The target was a carrier domain-containing protein from Bacillales. Its binding site was a largely hydrophobic helical surface, with acidic residues along one edge and loops alongside.

Target sequence: MREKLLELVLKTIDEFNIAYQQKLPLEKGEETPLYGKDGVVDSLGLVSLIVMIEQAIEDEWEVSLILADERALSQKTSPFLNVSLLVNYINSLMDEEIPVWTDRSL

Starting minibinder, 72 residues: SPRMRRINQLTVEVVAAVSELVNEMKENGASADEVIEVLNEAVDEMVEDPEEKKDVKEKLKFLILQSYLAQQ

In silico complex, binder last:
């Protein structure tokens, strides 16, 4: 399921680049920077992207996952710095929401 | 959920409405609190339902605070 989640996140970033005329460097895959010193998006771009990802997850798996949550603030490293950290964070939240989320492809 | 979709849609609409102003404020060194105040005012103008106002304001506040912390 992590591979499907990664694929969904990268697809959503591609849509974000088009809709908001952004240039997140998708050729970097999981290492694509999102926000922070090396990131391309600003504060409002991050808001828009996170909301798009929340919606894409609900559309795909019918799970109402909230990423803009205090639990993200309690992380030692922000999950919004790059795609890998974000996908890992989402994957852990999905494990809590759907007991069978973890699959053999991980 | 229809509720999460509604909150997310409203959040994007608020951001779109004030994005140019907020970006200009940040370029001039505005604090997280100053940005959140502008966003709250926009939510108050654009969102009518009190419960929706609270949810949209909280989502925006969290993301703005996260963004300022990540810059450090």
């Amino acid at each position: 399921m992590r591979e499907k989640l990664l694929e969904l996140v990268l697809k959503t970033i591609d849509e974000f680049n088009i809709a908001y005329q952004q240039k997140l460097p998708l050729e970097k895959g999981e290492e694509t920077p999102l926000y922070g010193k090396d990131g391309v998006v600003d504060s409002l771009g991050l808001v828009s992207l996170i909301v798009m990802i929340e919606q894409a997850i609900e559309d795909e798996w019918e799970v109402s996952l909230i990423l803009a949550d205090e639990r993200a603030l309690s992380q030692k490293t922000s999950p919004f710095l790059n795609v890998s950290l974000l996908v890992n964070y989402i994957n852990s939240l999905m494990d809590e929401e759907i007991p069978v989320w973890t699959d053999r492809s991980l | 959920s229809p509720r999460m979709r509604r909150i997310n849609q409203l959040t994007v609409e608020v951001v779109a409405a004030v994005s140019e102003l907020v970006n200009e404020m940040k370029e001039n060194g505005a604090s997280a609190d100053e940005v959140i105040e502008v966003l709250n005012e926009a939510v108050d103008e654009m969102v009518e339902d009190p419960e929706e106002k609270k949810d949209v304001k909280e989502k925006l506040k969290f993301l703005i605070l996260q963004s300022y912390l990540a810059q450090q």

Binder helices 1 and 3 lay across target L44, V47, I50 and V51, between the acidic E54 and E58 and a patch formed by target A68, L73 and F80. All structures and changes in binding described here were computed, and none was checked by measurement. Each design was made from, and compared with, the best one so far, called the parent sequence. Substitutions always refer to the binder.

Design 1 combined K59A and L63F in helix 3. K59 had formed a salt bridge with target E54, and L63 had rested against target V47, I50 and A68. The predicted effect on binding was unfavorable. No reliable arrangement of the complex emerged, so new contacts could not be assigned. Loss of the charge pair or crowding by the ring could have been responsible.

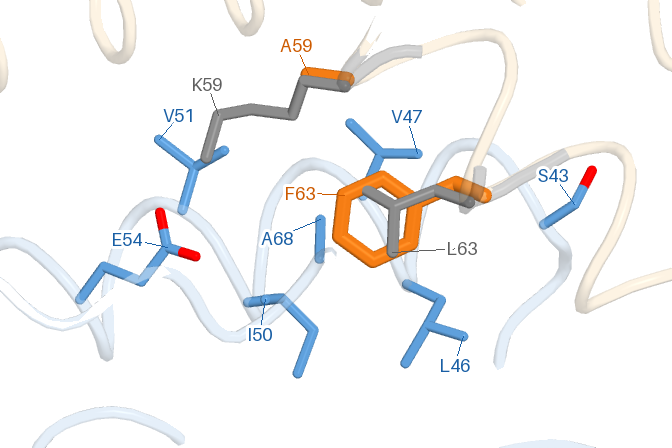
L63F and K59A are shown with old side chains in gray, new ones in orange and target residues, including V47, I50, E54 and A68, in blue. Dashes in these pictures mark polar contacts in a single prediction; the text counts only contacts that most of the models share.

Design 2 paired K26I in helix 1 with Q66V in helix 3. K26 had hydrogen-bonded to target S43, while Q66 had touched target L73 and F80 and hydrogen-bonded to S78. The variant was predicted to bind more tightly than the parent sequence. I26 only grazed target S43, and V66 nestled against target A68, L73 and F80. A compact nonpolar side chain probably suited that patch, although neither substitution was tested alone. Both were carried forward.

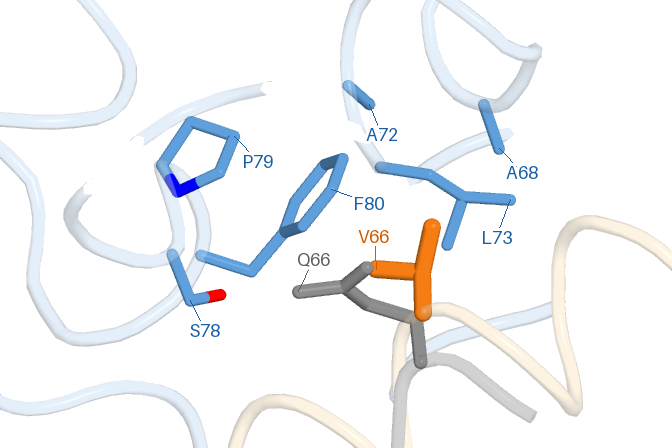
Q66V is shown with target A68, L73, S78 and F80.

Design 3 made R5S and V22M in helix 1. R5 had contacted target Q55 and formed a salt bridge with D59, and V22 had leaned on target L44. With both in place, predicted binding stayed about level, and the parent sequence was kept. S5 hydrogen-bonded to target Q55, while M22 merely brushed target S43. Binder S19 gained contact with target L44, perhaps offsetting losses that included the hydrogen bond from binder N8 to target Q55.

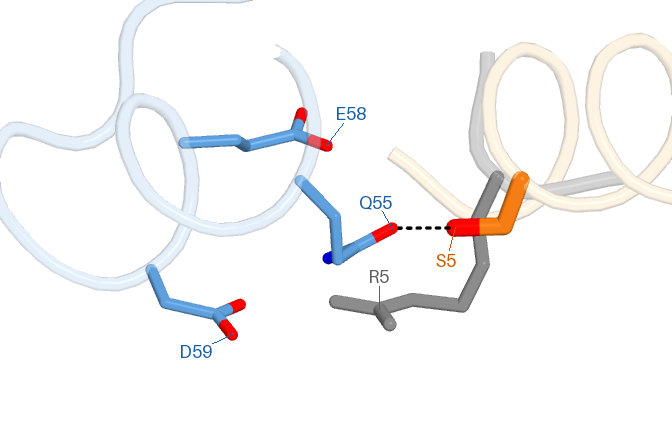
R5S is shown with target Q55, E58 and D59.

Design 4 combined R5V with I64E in helix 3. R5 had engaged target Q55 and D59, whereas I64 had scarcely reached target L44. Modelled binding strength seemed lower than for the parent sequence. V5 and E64 made only marginal contact with target Q55 and S43, respectively, and binder V22 came away from target L44. The lost salt bridge or an added negative charge near an acidic target may have contributed.

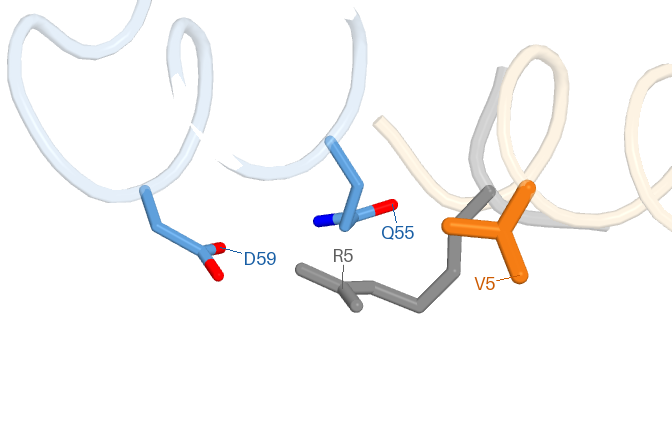
R5V is shown with target Q55 and D59.

Design 5 introduced V22F and V66W. V22 had touched target L44, and V66 had sat against target A68, L73 and F80. The computed effect on binding was unfavorable. F22 shifted to target S43, and W66 spread over target A72, L73, S78, P79 and F80 but left A68. The rings may have fitted less snugly than the valines, despite the tryptophan's wider reach.

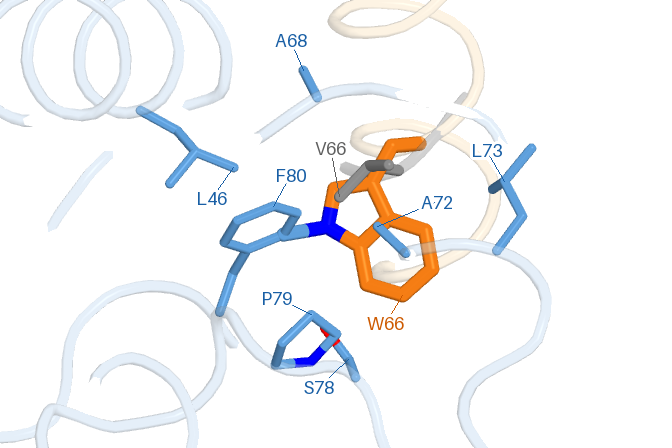
V66W is shown with target A68, A72, L73, P79 and F80.

Design 6 made K59D alone, at the lysine paired with target E54. The complex was predicted to hold less tightly than that of the parent sequence. D59 of the binder found no stable partner, and binder N8 lost a hydrogen bond to target E54. The likely cause was a short, negative side chain facing a glutamate, replacing attraction with repulsion.

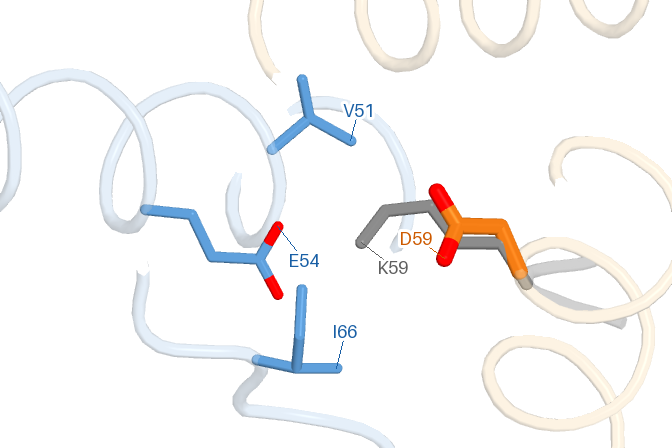
K59D is shown with target V51, E54 and I66.

Design 7 made N8R in helix 1, where the asparagine had touched target V51 and hydrogen-bonded to E54 and Q55. With N8R in place, predicted binding rose. R8 lay along target V51, E54 and Q55, kept the Q55 hydrogen bond and formed salt bridges with E54 and E58. Arginine apparently suited this boundary, its long stem covering nonpolar surface while its charged tip reached the acidic edge. N8R joined the parent sequence.

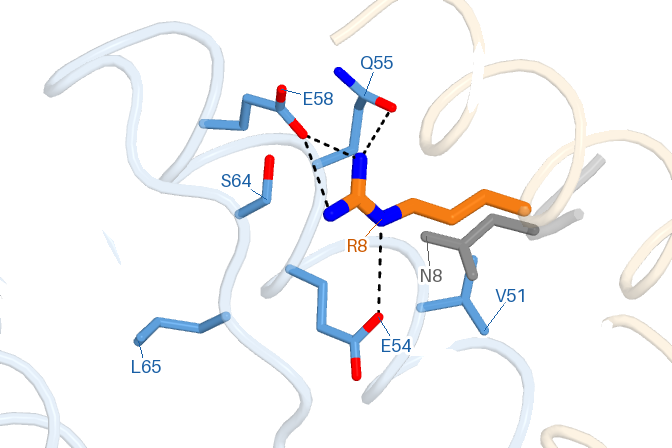
N8R is shown with target V51, E54, Q55 and E58.

Design 8 combined I26N and V66W. I26 had grazed target S43, and V66 had contacted target A68, L73 and F80. Predicted binding strength was far lower than for the parent sequence. N26 remained peripheral. W66 again reached widely, now including target L46, but gave up A68, and binder L65 lost contact with target L73. This recurrence suggested that tryptophan was too bulky here, though it was never the sole change.

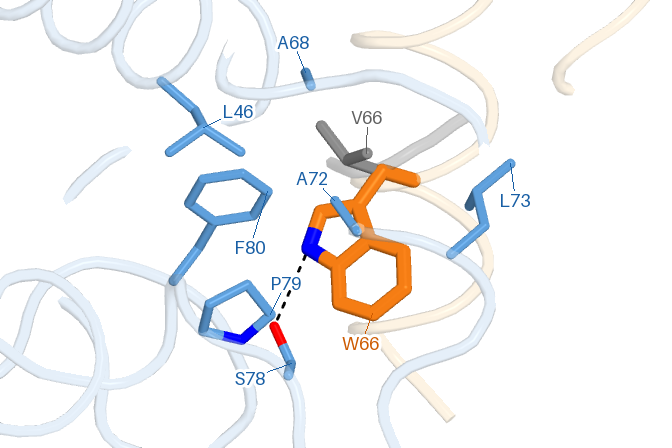
V66W is shown with target L46, A68, L73 and F80.

Design 9 made S19A in helix 1, at a serine that only skimmed target L44. The predicted effect on binding was essentially null, and the substitution was not kept. A19 skimmed the same leucine, and binder N23 gained contact with it. The serine hydroxyl seemed to contribute little.

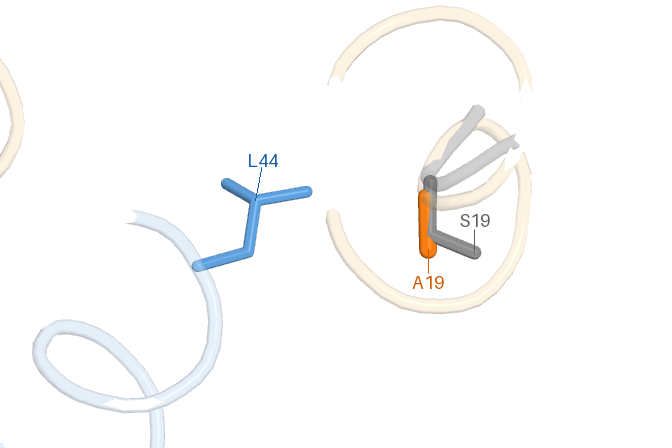
S19A is shown with target L44.

Design 10 paired M4H in helix 1 with F62K in helix 3. M4 had touched target S64 and I66, and F62 had covered target A68, D69, E70 and L73. The variant was expected to bind about as tightly as the parent sequence, which was retained. H4 hydrogen-bonded to target S64, and K62 touched only target A68. The new bond, or a positive charge near target D69 and E70, may have compensated for the missing ring.

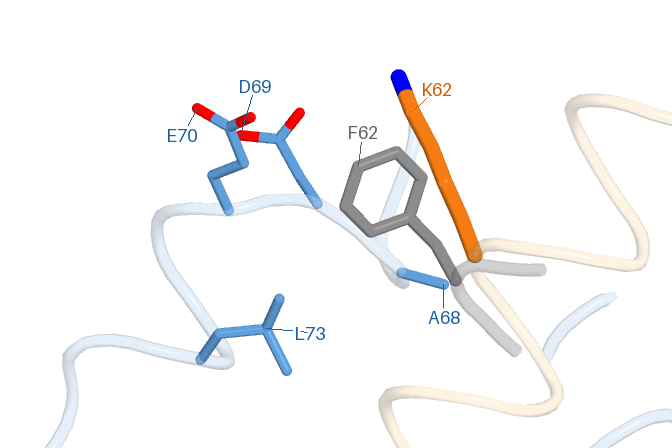
F62K is shown with target A68, D69, E70 and L73.

Design 11 combined V12E in helix 1 with I64V. V12 had rested on target V51, and I64 had lightly brushed target L44 and V47. With these in place, computed binding stayed about level, and neither was kept. E12 still touched target V51, while V64 had no persistent contact. The methylene groups of glutamate could plausibly stand in for valine.

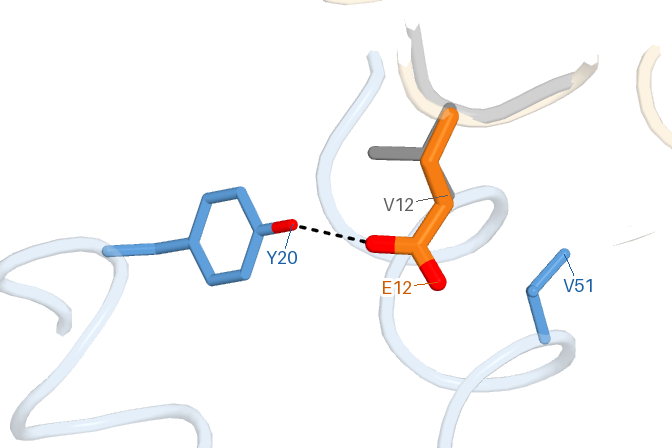
V12E is shown with target Y20 and V51.

Design 12 made R8V and, in helix 3, S67N. R8 had contacted target V51 and Q55 and bridged to E54 and E58, while S67 had touched target S43. Modelled binding strength was far lower than for the parent sequence. The binder could not be placed with confidence, leaving no contacts to interpret. Removing the arginine's salt bridges was a plausible cost, but S67N might also have mattered.

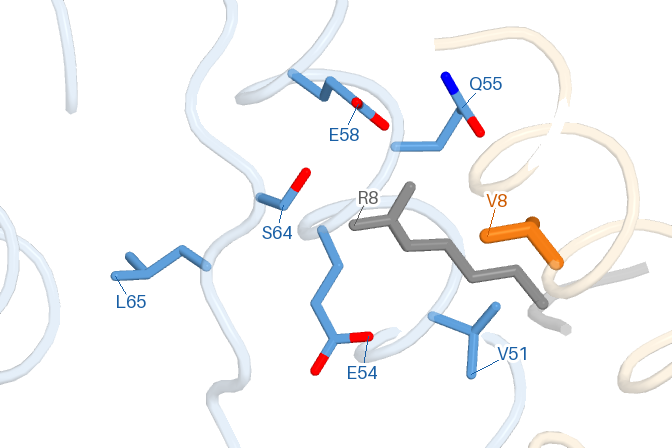
R8V is shown with target V51, E54, Q55 and E58.

Design 13 paired N23I in helix 1 with F62N. N23 had just reached target D42 and L44, and F62 had lain across target A68, D69, E70 and L73. The predicted effect on binding was unfavorable. I23 settled on target L44, but N62 touched only target D69. Unlike the earlier lysine, asparagine offered neither contact with target A68 nor a positive charge, a possible explanation that could not be separated from N23I.

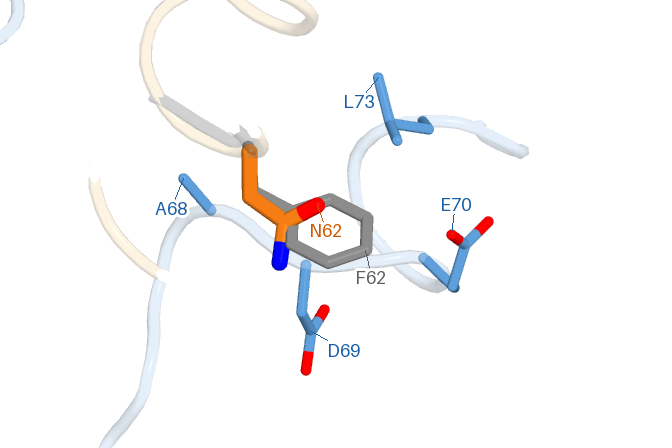
F62N is shown with target A68, D69, E70 and L73.

Design 14 combined R5H and K59Y. R5 had leaned on target Q55, and K59 had paired with target E54. The complex was predicted to be about as tight as before, so the parent sequence stood. H5 hydrogen-bonded to target Q55. Y59 hydrogen-bonded to target E54 and touched V51, which binder V12 no longer contacted. A neutral hydrogen bond with added packing seemed able to replace the salt bridge.

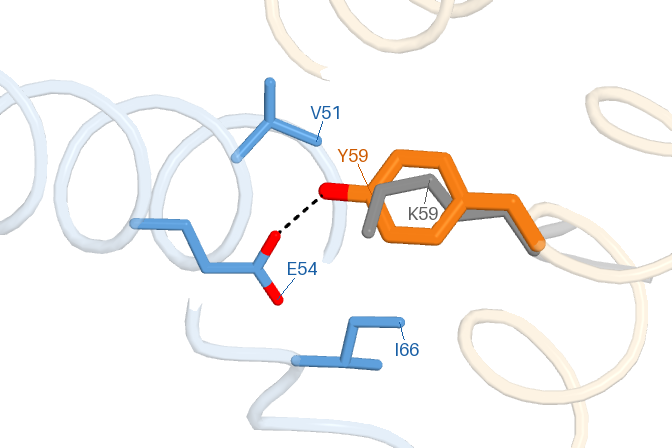
K59Y is shown with target V51, E54 and I66.

Design 15 made V12L and, near the end of helix 3, L69K. V12 had touched target V51, and L69 had touched target L73. With the pair in place, predicted binding rose. L12 reached target S48 as well as V51, and K69 hydrogen-bonded to the backbone of target L73 and Q75. Leucine may have filled more space while the lysine amine engaged exposed carbonyls, though their shares were unresolved. Both were carried forward.

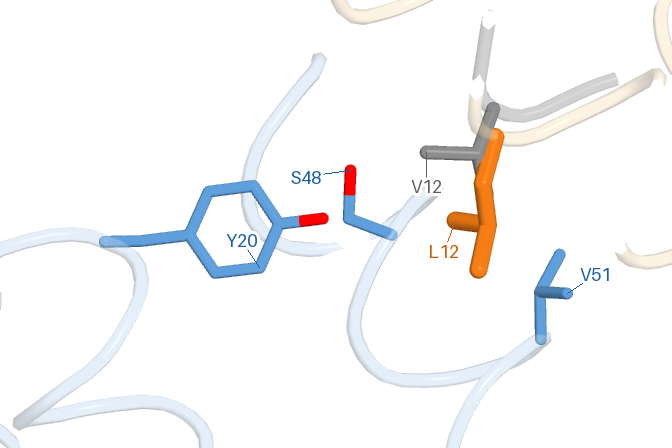
V12L is shown with target Y20, S48 and V51.

Design 16 combined R8Y and L63M. R8 had formed salt bridges with target E54 and E58, and L63 had sat among target V47, I50, V51 and A68. Computed binding strength seemed lower than for the parent sequence. Y8 kept the arginine's packing and hydrogen-bonded to the backbone of target L65, but made no salt bridges. M63 gained target L46 and lost V51. Either the missing charge or the altered hydrophobic fit could have accounted for the decline.

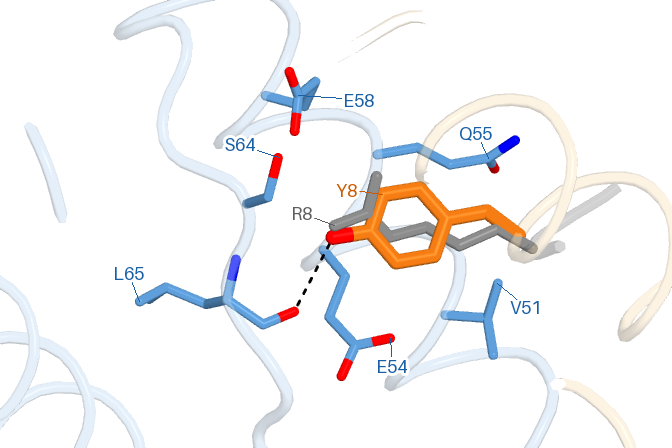
R8Y is shown with target V51, E54, E58 and L65.

Design 17 made L63Q alone, at the leucine surrounded by target V47, I50, V51 and A68. Its predicted effect on binding was unfavorable. Q63 hydrogen-bonded to the backbone of target V47 and kept the other neighbors except V51. That bond probably did not repay the cost of placing a polar amide in hydrophobic surroundings.

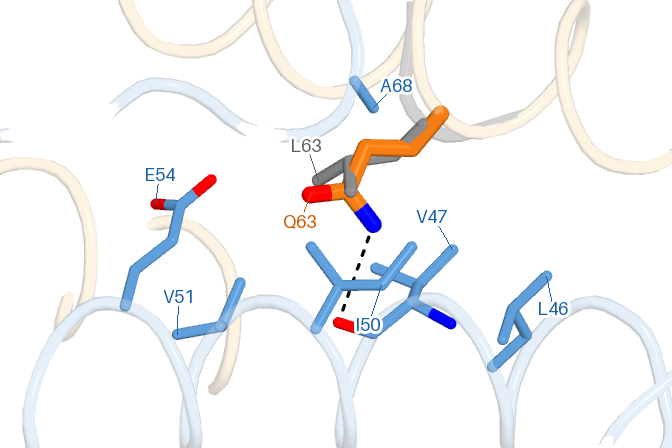
L63Q is shown with target V47, I50, V51 and A68.

Design 18 paired R5L with S67V. In this parent sequence, R5 had touched target Q55 and bridged to D59, and S67 had hydrogen-bonded to the backbone of target S43. The variant was predicted to bind more tightly. L5 hardly reached target Q55, while V67 fitted against target Y35 and S43, and binder N23 gained a hydrogen bond to the target S43 backbone. Nonpolar contact with the tyrosine ring was a plausible source of the gain, although leucine's tendency to form helices might also have helped. Both were kept.

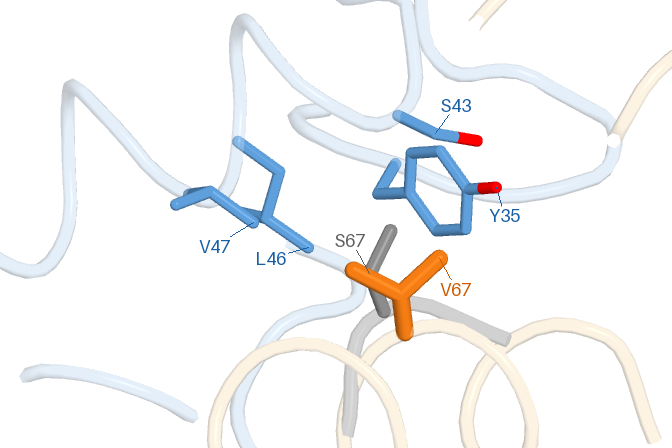
S67V is shown with target Y35, S43, L46 and V47.

Design 19 made K59H, again at the salt bridge to target E54. With K59H in place, predicted binding stayed about level, and lysine was retained. H59 hydrogen-bonded to target E54, supporting the inference that a hydrogen-bond donor could serve here about as well as a charge pair.

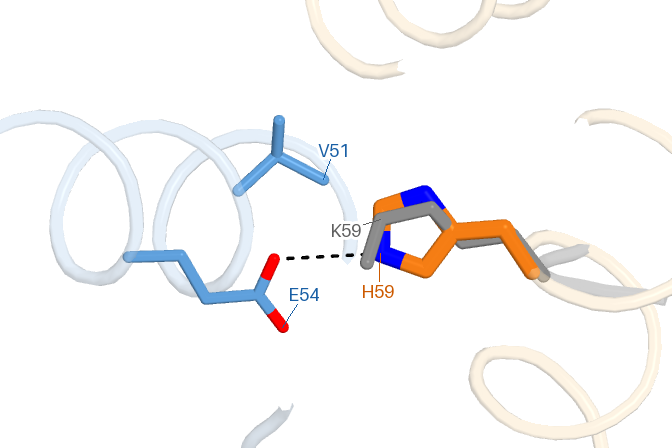
K59H is shown with target V51 and E54.

Design 18 was the best overall, carrying R5L, N8R, V12L, K26I, Q66V, S67V and L69K. It was predicted to bind far better than the starting minibinder, and its interface was modelled with confidence.

Final sequence: SPRMLRIRQLTLEVVAAVSELVNEMIENGASADEVIEVLNEAVDEMVEDPEEKKDVKEKLKFLILVVYKAQQ

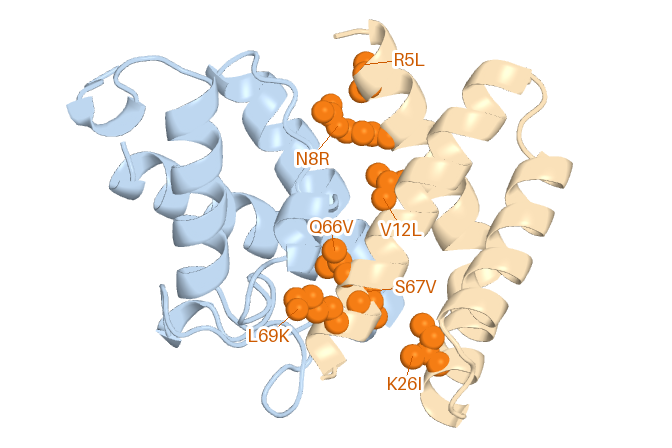
The whole final complex is shown with the target in pale blue, the binder in pale orange and side chains that differ from the start as orange spheres.

Taken together, the predictions favored a center of modestly sized hydrophobic side chains: binder L63 against target V47, I50, V51 and A68; binder V66 against target A68, L73 and F80; binder V67 against target Y35 and S43; and binder L12 against target S48 and V51. At the acidic edge, they favored arginine at binder position 8, the only gain traced to a single substitution, and a partner for target E54 at position 59, whether lysine, histidine or tyrosine. On the far side, binder F62 covered target A68, D69, E70 and L73, and binder K69 reached the target backbone. Support for L12, V66, V67 and K69 came from paired substitutions, as did that for the more peripheral L5 and I26.

The clearest things to avoid were aspartate at binder position 59 and polar glutamine at 63. With less certainty, because other substitutions accompanied them, the predictions also disfavored giving up R8, exchanging L63 for phenylalanine or methionine, and placing asparagine at 62 or tryptophan at 66.